A Helix Against a Mixed Strand, Tryptophan and Proline Surface

The target here is a DUF7683 domain-containing protein from Leptospira, and the site to be covered is chemically uneven. One part is a strand surface where polar and acidic side chains sit among greasy ones. Beside it lie an exposed tryptophan on a helix and a loop rich in proline. A binder must bury the greasy patches, satisfy the polar groups and answer the negative charge, all with one small surface. The binder is a minibinder of 82 residues. Both the structures and the binding outcomes below are computed by a model; nothing has been measured.

Target sequence: MALNEPEWLVRQLECFDKKTEELLYVRSLPKIDLSLLQTEWEQQADEPMIGAFEVTNRQIGFLSKLDPTLKFNFDRYDYFIGAVTNDWEKTVADGGFMGLFPPPIDL

Starting binder sequence: MRPAPRAHMRYKLSLFEDRLNAGPVSGAILTAILYALYAVVRIYGLPDEFRRRLDAIAADPGISNDDFKEELERVIRAMKGQ

Structure prediction before any mutation:
């Protein structure tokens, strides 16, 4: 099965200060096949990955290939891969976050 | 893993609040936010009382869009206090 990656879904790196828990910045990531994200975070094929997925030093290589300008300081910051919409009307037409992806195709 | 999930949860909830406050909201957008809030309960491990509150909103067939929006805002504020 492969879930579709909707046009309106924006994956982003989200950086929080460990001490204050304040959101410091977000960085939009290039479009990437959901299956590659699922593999890197060891997720099932039916997981659309629209929640918070923690970035650790294990993901640096994967993320640097996507965006070589990313910098990480895990001593001071927590990082997550999250998802947002850039088009609420299209999100609704696709069934919202809970129904965004079709069920896995049974092969 | 060392979670910082409450800060991330509050950020996501603020995005939903921003949409609710960005002008008129259709019933379809309200329903989409309702489903997103169910996901918030599951993802961030919130108390089961939140799922029951969402169920109560979902089970009201006569709810107006204005009342629906107000209920979602109340639940979001309560979730942000977790």
């Amino acid at each position: 099965m492969a879930l579709n990656e909707p046009e309106w879904l924006v994956r982003q790196l989200e950086c929080f200060d460990k001490k204050t828990e304040e959101l410091l910045y977000v960085r939009s990531l290039p479009k990437i096949d959901l299956s590659l994200l699922q593999t890197e975070w060891e997720q099932q094929a039916d997981e659309p990955m629209i929640g918070a997925f923690e970035v650790t030093n294990r993901q640096i290589g994967f993320l640097s290939k996507l965006d070589p300008t990313l910098k990480f300081n895990f001593d001071r910051y927590d990082y997550f891969i999250g998802a947002v919409t850039n088009d609420w009307e299209k999100t609704v037409a696709d069934g919202g976050f809970m129904g965004l992806f079709p069920p896995p195709i049974d092969l | 893993m060392r979670p910082a999930p409450r800060a991330h949860m509050r950020y996501k909830l603020s995005l939903f609040e921003d949409r609710l406050n960005a002008g008129p909201v259709s019933g379809a957008i309200l329903t989409a936010i309702l489903y997103a809030l169910y996901a918030v309960v599951r993802i961030y491990g919130l108390p089961d009382e939140f799922r029951r509150r969402l169920d109560a909103i979902a089970a009201d067939p006569g709810i107006s869009n204005d009342d629906f929006k107000e209920e979602l805002e109340r639940v979001i504020r309560a979730m942000k206090g977790q």

In the starting design, the binder's first helix does most of the work. Its Tyr11 hydrogen-bonds to target Gln12 and lies against Glu14, Phe16 and Leu23, while its His8 hydrogen-bonds to Glu14 and covers Phe16, Ala52 and Phe80. Arg10 and Arg19 form salt bridges with target Glu21 and Glu89. Further along, Leu15 meets Val84 and Phe16 meets Trp88, which Ile29 and Ile33 of the second helix also touch. This design is the first current lead.

It is p.Leu15Lys with p.Ala32Met that is being evaluated, and the resulting binder is predicted to be looser than the current lead, which stays in place. Leu15, on the first helix, rests on target Val84; Lys15 turns to Pro103, Pro104 and Asp106, with a salt bridge to the last. On the second helix, Ala32 only grazes Val92, whereas Met32 covers Trp88, Thr91, Val92 and Phe101. The binder shifts, and Arg19 loses its salt bridge with Glu89. That loss may outweigh the new contacts, though the two swaps cannot be separated.

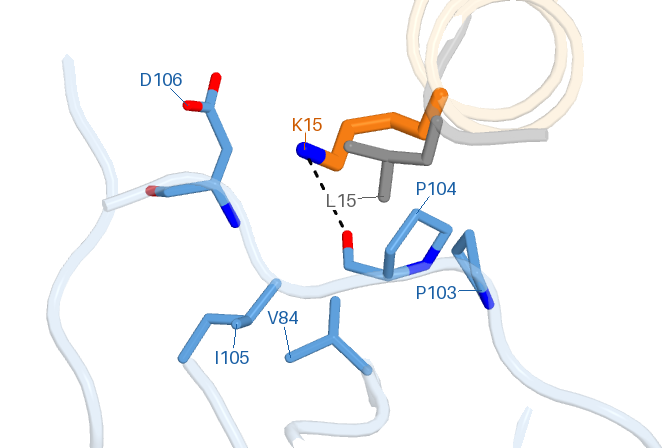
Close-up of p.Leu15Lys, with the old side chain gray, the new one orange and the target's Val84, Pro103, Pro104, Ile105 and Asp106 in blue. The close-ups each come from a single predicted structure, whose polar contacts are dashed; the text goes by what most predictions agree on, which may be fewer bonds.

Binding by the p.Tyr11Lys, p.Tyr35Val variant is predicted to trail that of the current lead by a wide margin, so neither swap is kept. Tyr11 sits mid-helix over Gln12, Glu14, Phe16 and Leu23 of the target, and Tyr35, on the second helix, touches Met98. With both changed, the model finds no reliable placement for either new side chain. Lysine has no aromatic ring to lay on the greasy part of the strand surface, a likely contributor, but the pair leaves the blame shared.

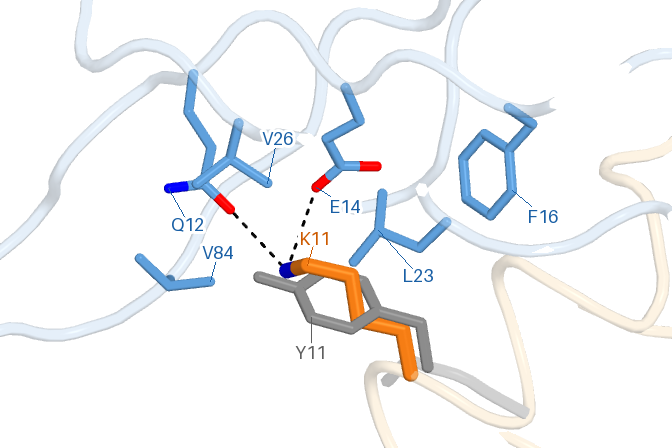
Close-up of p.Tyr11Lys, with target residues Gln12, Glu14, Phe16, Leu23, Val26 and Val84.

With p.Arg2Lys and p.Phe16Leu, the binder likely ranks alongside the current lead, which is retained. Residue 2 lies in the loop before the first helix, where arginine makes only marginal contact with target Glu54 and Asp78, and lysine only with Glu54. Leu16 still covers Trp88, as Phe16 does. Both swaps preserve the basic character of their side chain, positive at one position and greasy at the other, which fits the small effect even though Arg19 loses its salt bridge with Glu89.

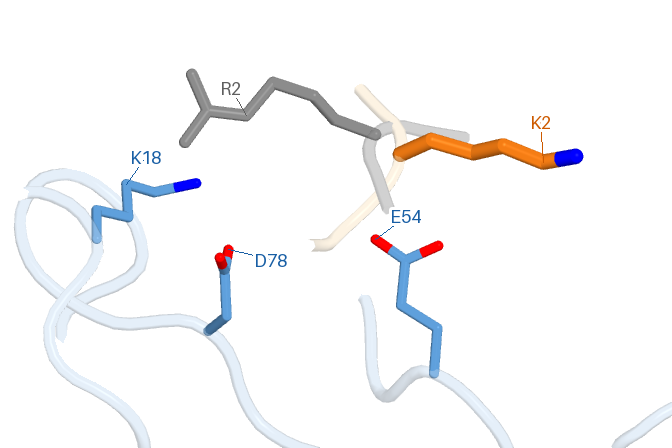
Close-up of p.Arg2Lys, with target residues Lys18, Glu54 and Asp78.

If p.His8Trp and p.Tyr11Arg were made, binding to the target would probably be compromised, and the current lead is unchanged. Trp8 keeps the hydrogen bond to Glu14 and the contacts with Phe16 and Ala52, gains Gly51 and gives up Phe80. Arg11 keeps Gln12 and Leu23 and adds a salt bridge to Glu14, but leaves Phe16. The binder also shifts, losing the salt bridge from Arg10 to Glu21. A charge gained at position 11 may not repay the lost aromatic ring, though Trp8 could share the cost.

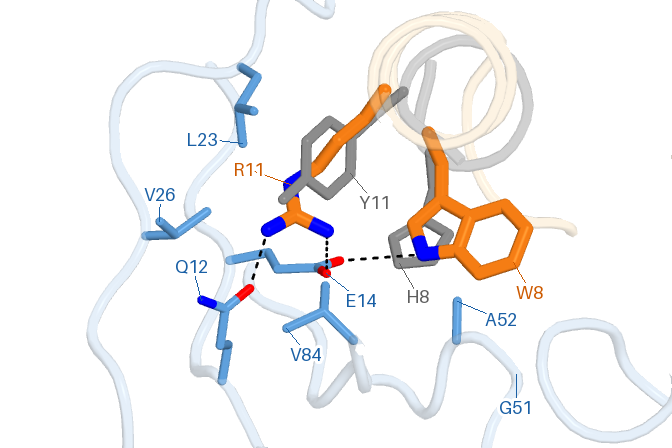
Close-up of p.His8Trp and p.Tyr11Arg, with target residues Gln12, Glu14, Leu23, Val26, Gly51, Ala52 and Val84.

It is p.Lys12Arg that is being evaluated, and the resulting binder is predicted to be about as tight as the current lead, which is not replaced. Lys12 points from the first helix to the target strand, where its side chain hydrogen-bonds to the backbone of Ala83. Arg12 keeps that bond and adds a salt bridge with Glu14, while Tyr35 lets go of Met98. One positive side chain replaces another, so a small effect is unsurprising.

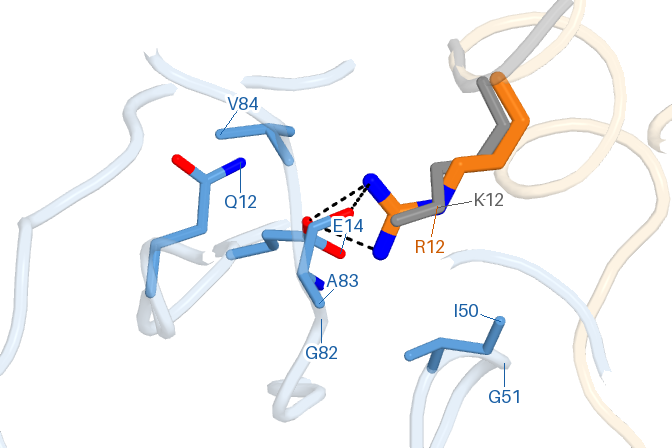
Close-up of p.Lys12Arg, with target residues Gln12, Glu14, Ile50, Gly51, Gly82, Ala83 and Val84.

Binding by the p.Leu15Glu variant is predicted to trail that of the current lead, and leucine stays. Both side chains touch target Val84 from the same place on the first helix, so the list of contacts hardly changes, apart from Tyr11 reaching Val26. What changes is character: a negative charge now sits against a greasy valine, and that mismatch probably accounts for the loss.

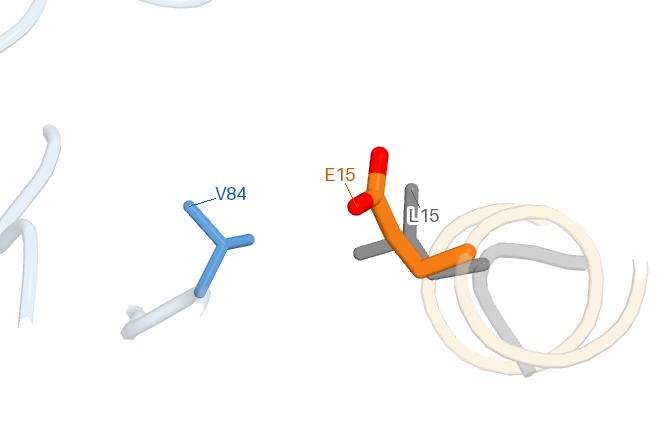
Close-up of p.Leu15Glu, with target residue Val84.

With p.Phe16Leu on its own, the binder likely ranks alongside the current lead, which again holds its place. Leucine covers target Trp88 from the first helix just as phenylalanine does. Elsewhere, Met1 comes to rest on Phe53 and Arg10 loses its salt bridge with Glu21. The like-for-like greasy contact suggests that Trp88 does not demand an aromatic partner here.

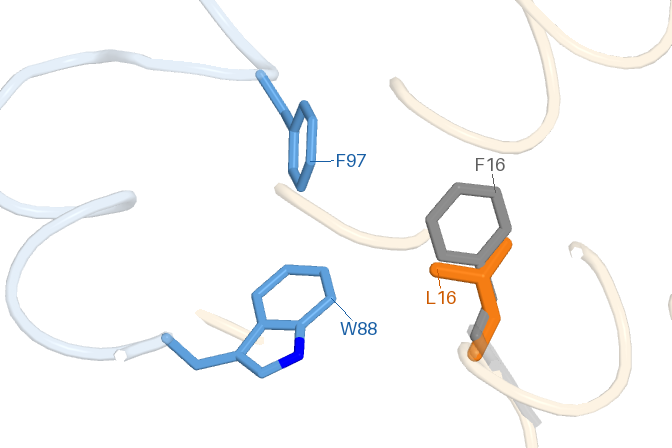
Close-up of p.Phe16Leu, with target residues Trp88 and Phe97.

If p.Tyr11Ile were made, binding to the target would probably be compromised, so tyrosine remains in the current lead. Ile11 still covers Phe16 and Leu23, but the hydrogen bond to Gln12 and the contact with Glu14 are gone. The binder shifts too, and Arg10 releases Glu21, while Tyr35 gains Phe101 and Ile43 gains Gly51. Being purely greasy, isoleucine can serve only half of this mixed patch, a plausible reason for the loss.

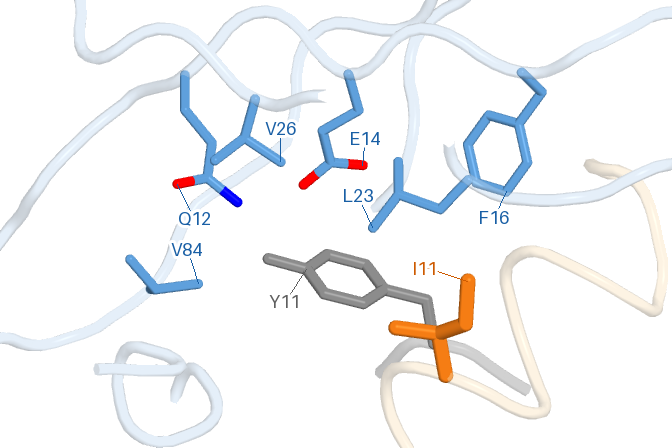
Close-up of p.Tyr11Ile, with target residues Gln12, Glu14, Phe16, Leu23, Val26 and Val84.

It is p.Met1Leu with p.Tyr11Phe that is being evaluated, and the resulting binder is predicted to be looser than the current lead, which is kept. Residue 1, in the leading loop, has no steady contact with the target before or after. Phe11 keeps the ring and touches Glu14, Leu23 and Val26, but loses the hydrogen bond to Gln12 and the contact with Phe16. The missing hydroxyl is the likeliest cause, although the companion swap is not strictly excluded.

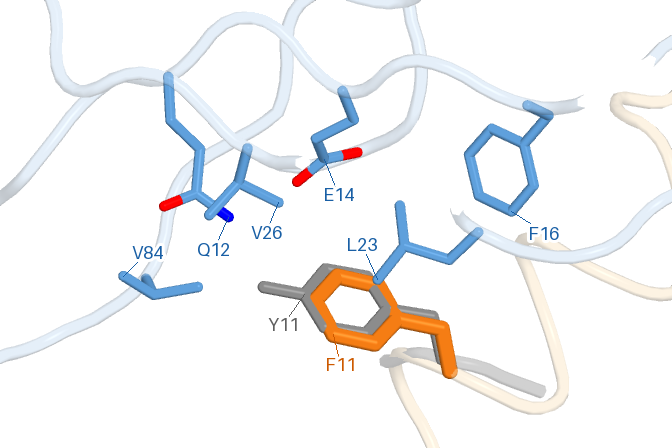
Close-up of p.Tyr11Phe, with target residues Gln12, Glu14, Phe16, Leu23, Val26 and Val84.

Binding by the p.Lys12Arg, p.Phe16Tyr variant is predicted to surpass that of the current lead by a wide margin, and both swaps are carried forward. Arg12 now hydrogen-bonds to the backbone of Ile50 as well as Ala83 and touches Pro103. Tyr16 leaves Trp88 for the proline loop, covering Pro102, Pro103 and Pro104 and hydrogen-bonding to the backbone of Phe101. The binder resettles: Leu15 meets Pro103, Arg19 meets Pro104 and Ala32 takes up Trp88. Since p.Lys12Arg alone changes little, Tyr16 probably matters most, its ring suiting prolines and its hydroxyl a backbone, but it is not tested alone.

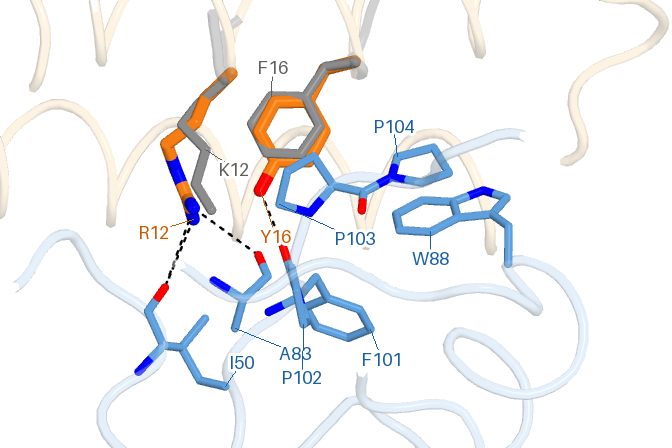
Close-up of p.Lys12Arg and p.Phe16Tyr, with target residues Ile50, Ala83, Trp88, Phe101, Pro102, Pro103 and Pro104.

With p.Ala28Pro and p.Ala36Gln, the binder likely ranks below the current lead, and both alanines stay. Both positions are on the second helix. Residue 28 just grazes target Val92 before and after, while Gln36 turns a glancing touch on Phe101 into a fuller contact with a hydrogen bond to its backbone. Arg12 also gains a salt bridge with Glu14. These contacts do not explain the loss.

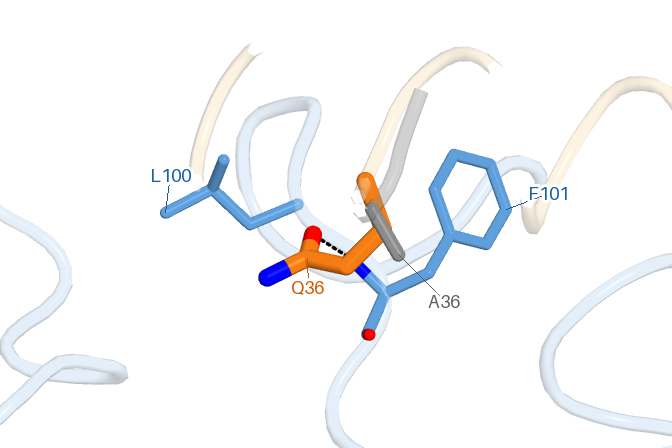
Close-up of p.Ala36Gln, with target residues Leu100 and Phe101.

If p.His8Val were made, binding to the target would probably be compromised, so histidine is kept. Val8 still covers Phe16 and Phe80 but loses Ala52 and the hydrogen bond to Glu14. The binder shifts: Arg12 gives up the Ile50 backbone and Pro103 for a salt bridge with Glu14, and Leu15 also leaves Pro103. A small greasy side chain cannot answer the acidic Glu14, which probably contributes.

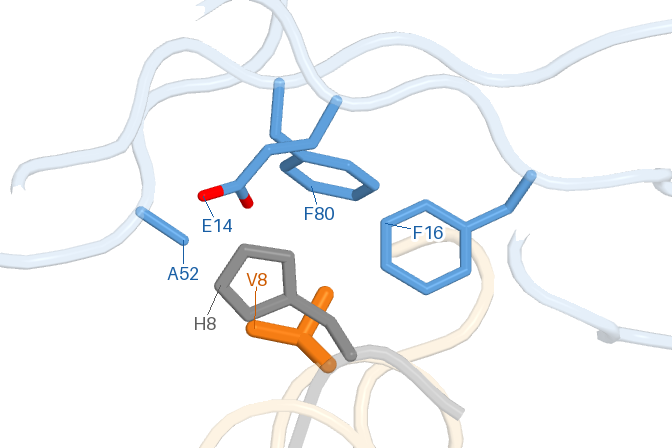
Close-up of p.His8Val, with target residues Glu14, Phe16, Phe80 and Ala52.

It is p.Ala58Arg that is being evaluated, and the resulting binder is predicted to be about as tight as the current lead, which carries on unchanged. Residue 58 is on the third helix and has no steady contact with the target as alanine or arginine. The only new contact is remote, from Asp18 to Leu107. A side chain that does not meet the target has little direct means of changing the interface.

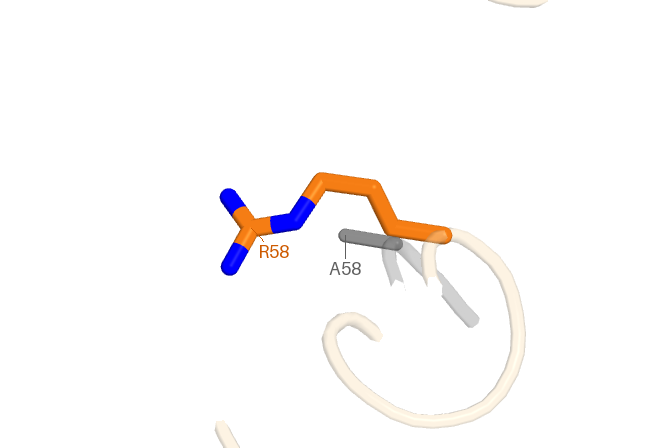
Close-up of p.Ala58Arg, with no target residue close enough to be drawn.

Binding by the p.Ala7Ser, p.Tyr11His variant is predicted to trail that of the current lead by a wide margin, and neither swap is adopted. Ser7 keeps Ala7's contacts with Phe16 and Glu21 and adds a hydrogen bond to the backbone of Glu21. His11 keeps only Leu23, losing Gln12, Glu14 and Phe16, and Arg10 loses its salt bridge with Glu21. The smaller ring of histidine probably covers too little, though Ser7 is not cleared.

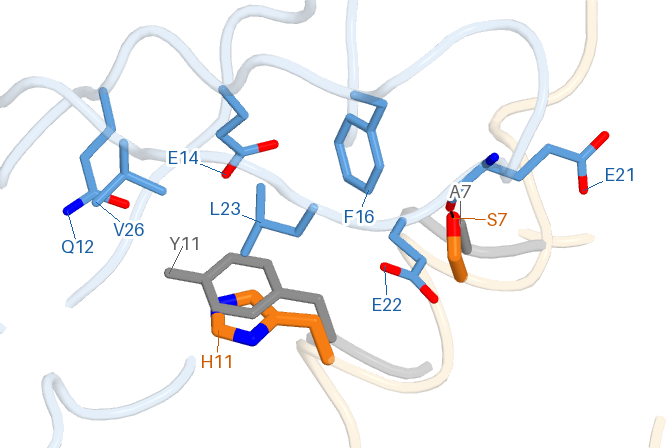
Close-up of p.Tyr11His and p.Ala7Ser, with target residues Gln12, Glu14, Phe16, Glu21, Glu22, Leu23 and Val26.

With p.Arg12Met and p.Tyr44Trp, the binder likely ranks alongside the current lead, so Arg12 and Tyr44 stay. Met12 keeps the contact with Pro103 but has no hydrogen bonds to the backbone of Ile50 and Ala83. On the second helix, Tyr44 scarcely reaches Ala52 and Trp44 makes no steady contact, while Ile43 leaves Gly51. Greasy contact with the proline may offset the lost polar bonds, but the paired swaps could also mask each other.

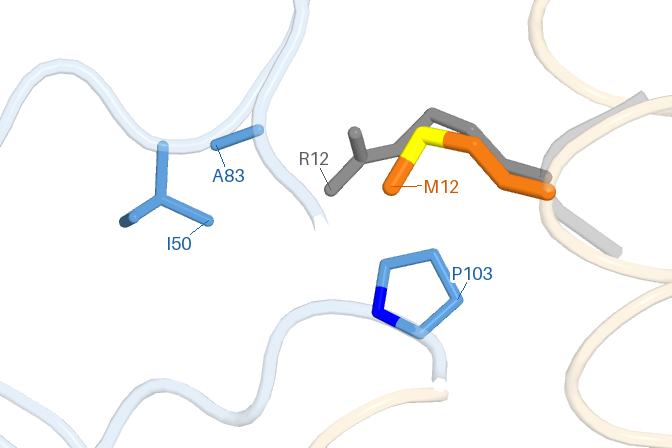
Close-up of p.Arg12Met, with target residues Ile50, Ala83 and Pro103.

If p.Gln82Leu were made, binding to the target would probably be improved, and this swap joins the current lead. Residue 82 is the last of the chain, in a loop, without steady contact with the target as either glutamine or leucine. Elsewhere, Arg6 gains a salt bridge with Glu21 and Tyr44 settles on Ala52. Nothing at the swapped residue itself explains the gain.

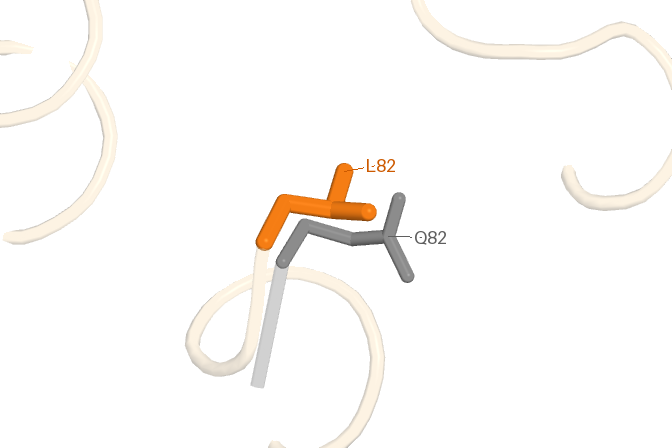
Close-up of p.Gln82Leu, with no target residue close enough to be drawn.

This last lead is the best design overall. It carries p.Lys12Arg, p.Phe16Tyr and p.Gln82Leu, and is predicted to bind far better than the starting design.

Best binder sequence: MRPAPRAHMRYRLSLYEDRLNAGPVSGAILTAILYALYAVVRIYGLPDEFRRRLDAIAADPGISNDDFKEELERVIRAMKGL

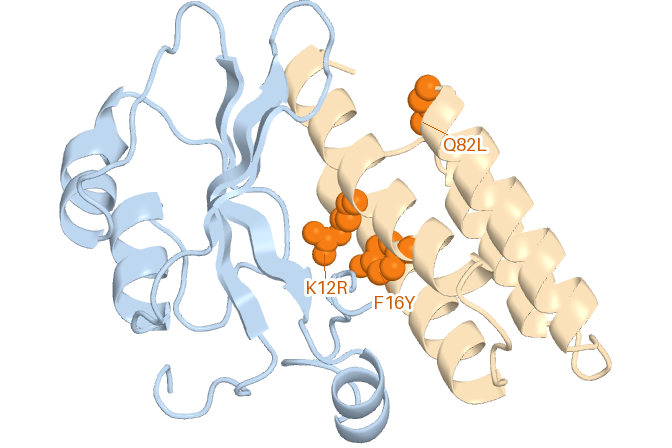
The whole complex, with the target pale blue, the binder pale orange and the side chains that differ from the starting design shown as orange spheres.

What the predictions favor is a first helix that matches each part of this surface in turn. Position 11 wants tyrosine, which joins an aromatic ring to a polar group over Gln12, Glu14, Phe16 and Leu23; lysine, arginine, isoleucine, phenylalanine and histidine all rank lower, though only isoleucine is tried alone. Position 8 favors histidine, which bonds to Glu14 and covers its greasy neighbors; valine alone falls short, and tryptophan does so alongside Arg11. Position 15 favors leucine. Glutamate there is best avoided, and lysine looks doubtful, having been tried only with Met32.

At position 16, leucine matches phenylalanine, but tyrosine, tried together with Arg12, comes with the largest predicted gain by engaging the proline loop. Position 12 is more forgiving: lysine and arginine rank alike in the starting design, and methionine holds level later, though with Trp44 beside it. Arginines at 2, 6, 10 and 19 face the acidic Glu54, Glu21 and Glu89 in the best design, a sensible pairing of charges that these variants scarcely test. On the second helix, Ala32 and Ile33 cover Trp88, and the pairs that alter Ala32, or Ala28 and Ala36, rank lower without showing which swap is at fault. Finally, extra contacts are not a reliable guide by themselves: several variants gain a salt bridge or hydrogen bond and still rank lower, while Leu82 helps without touching the target.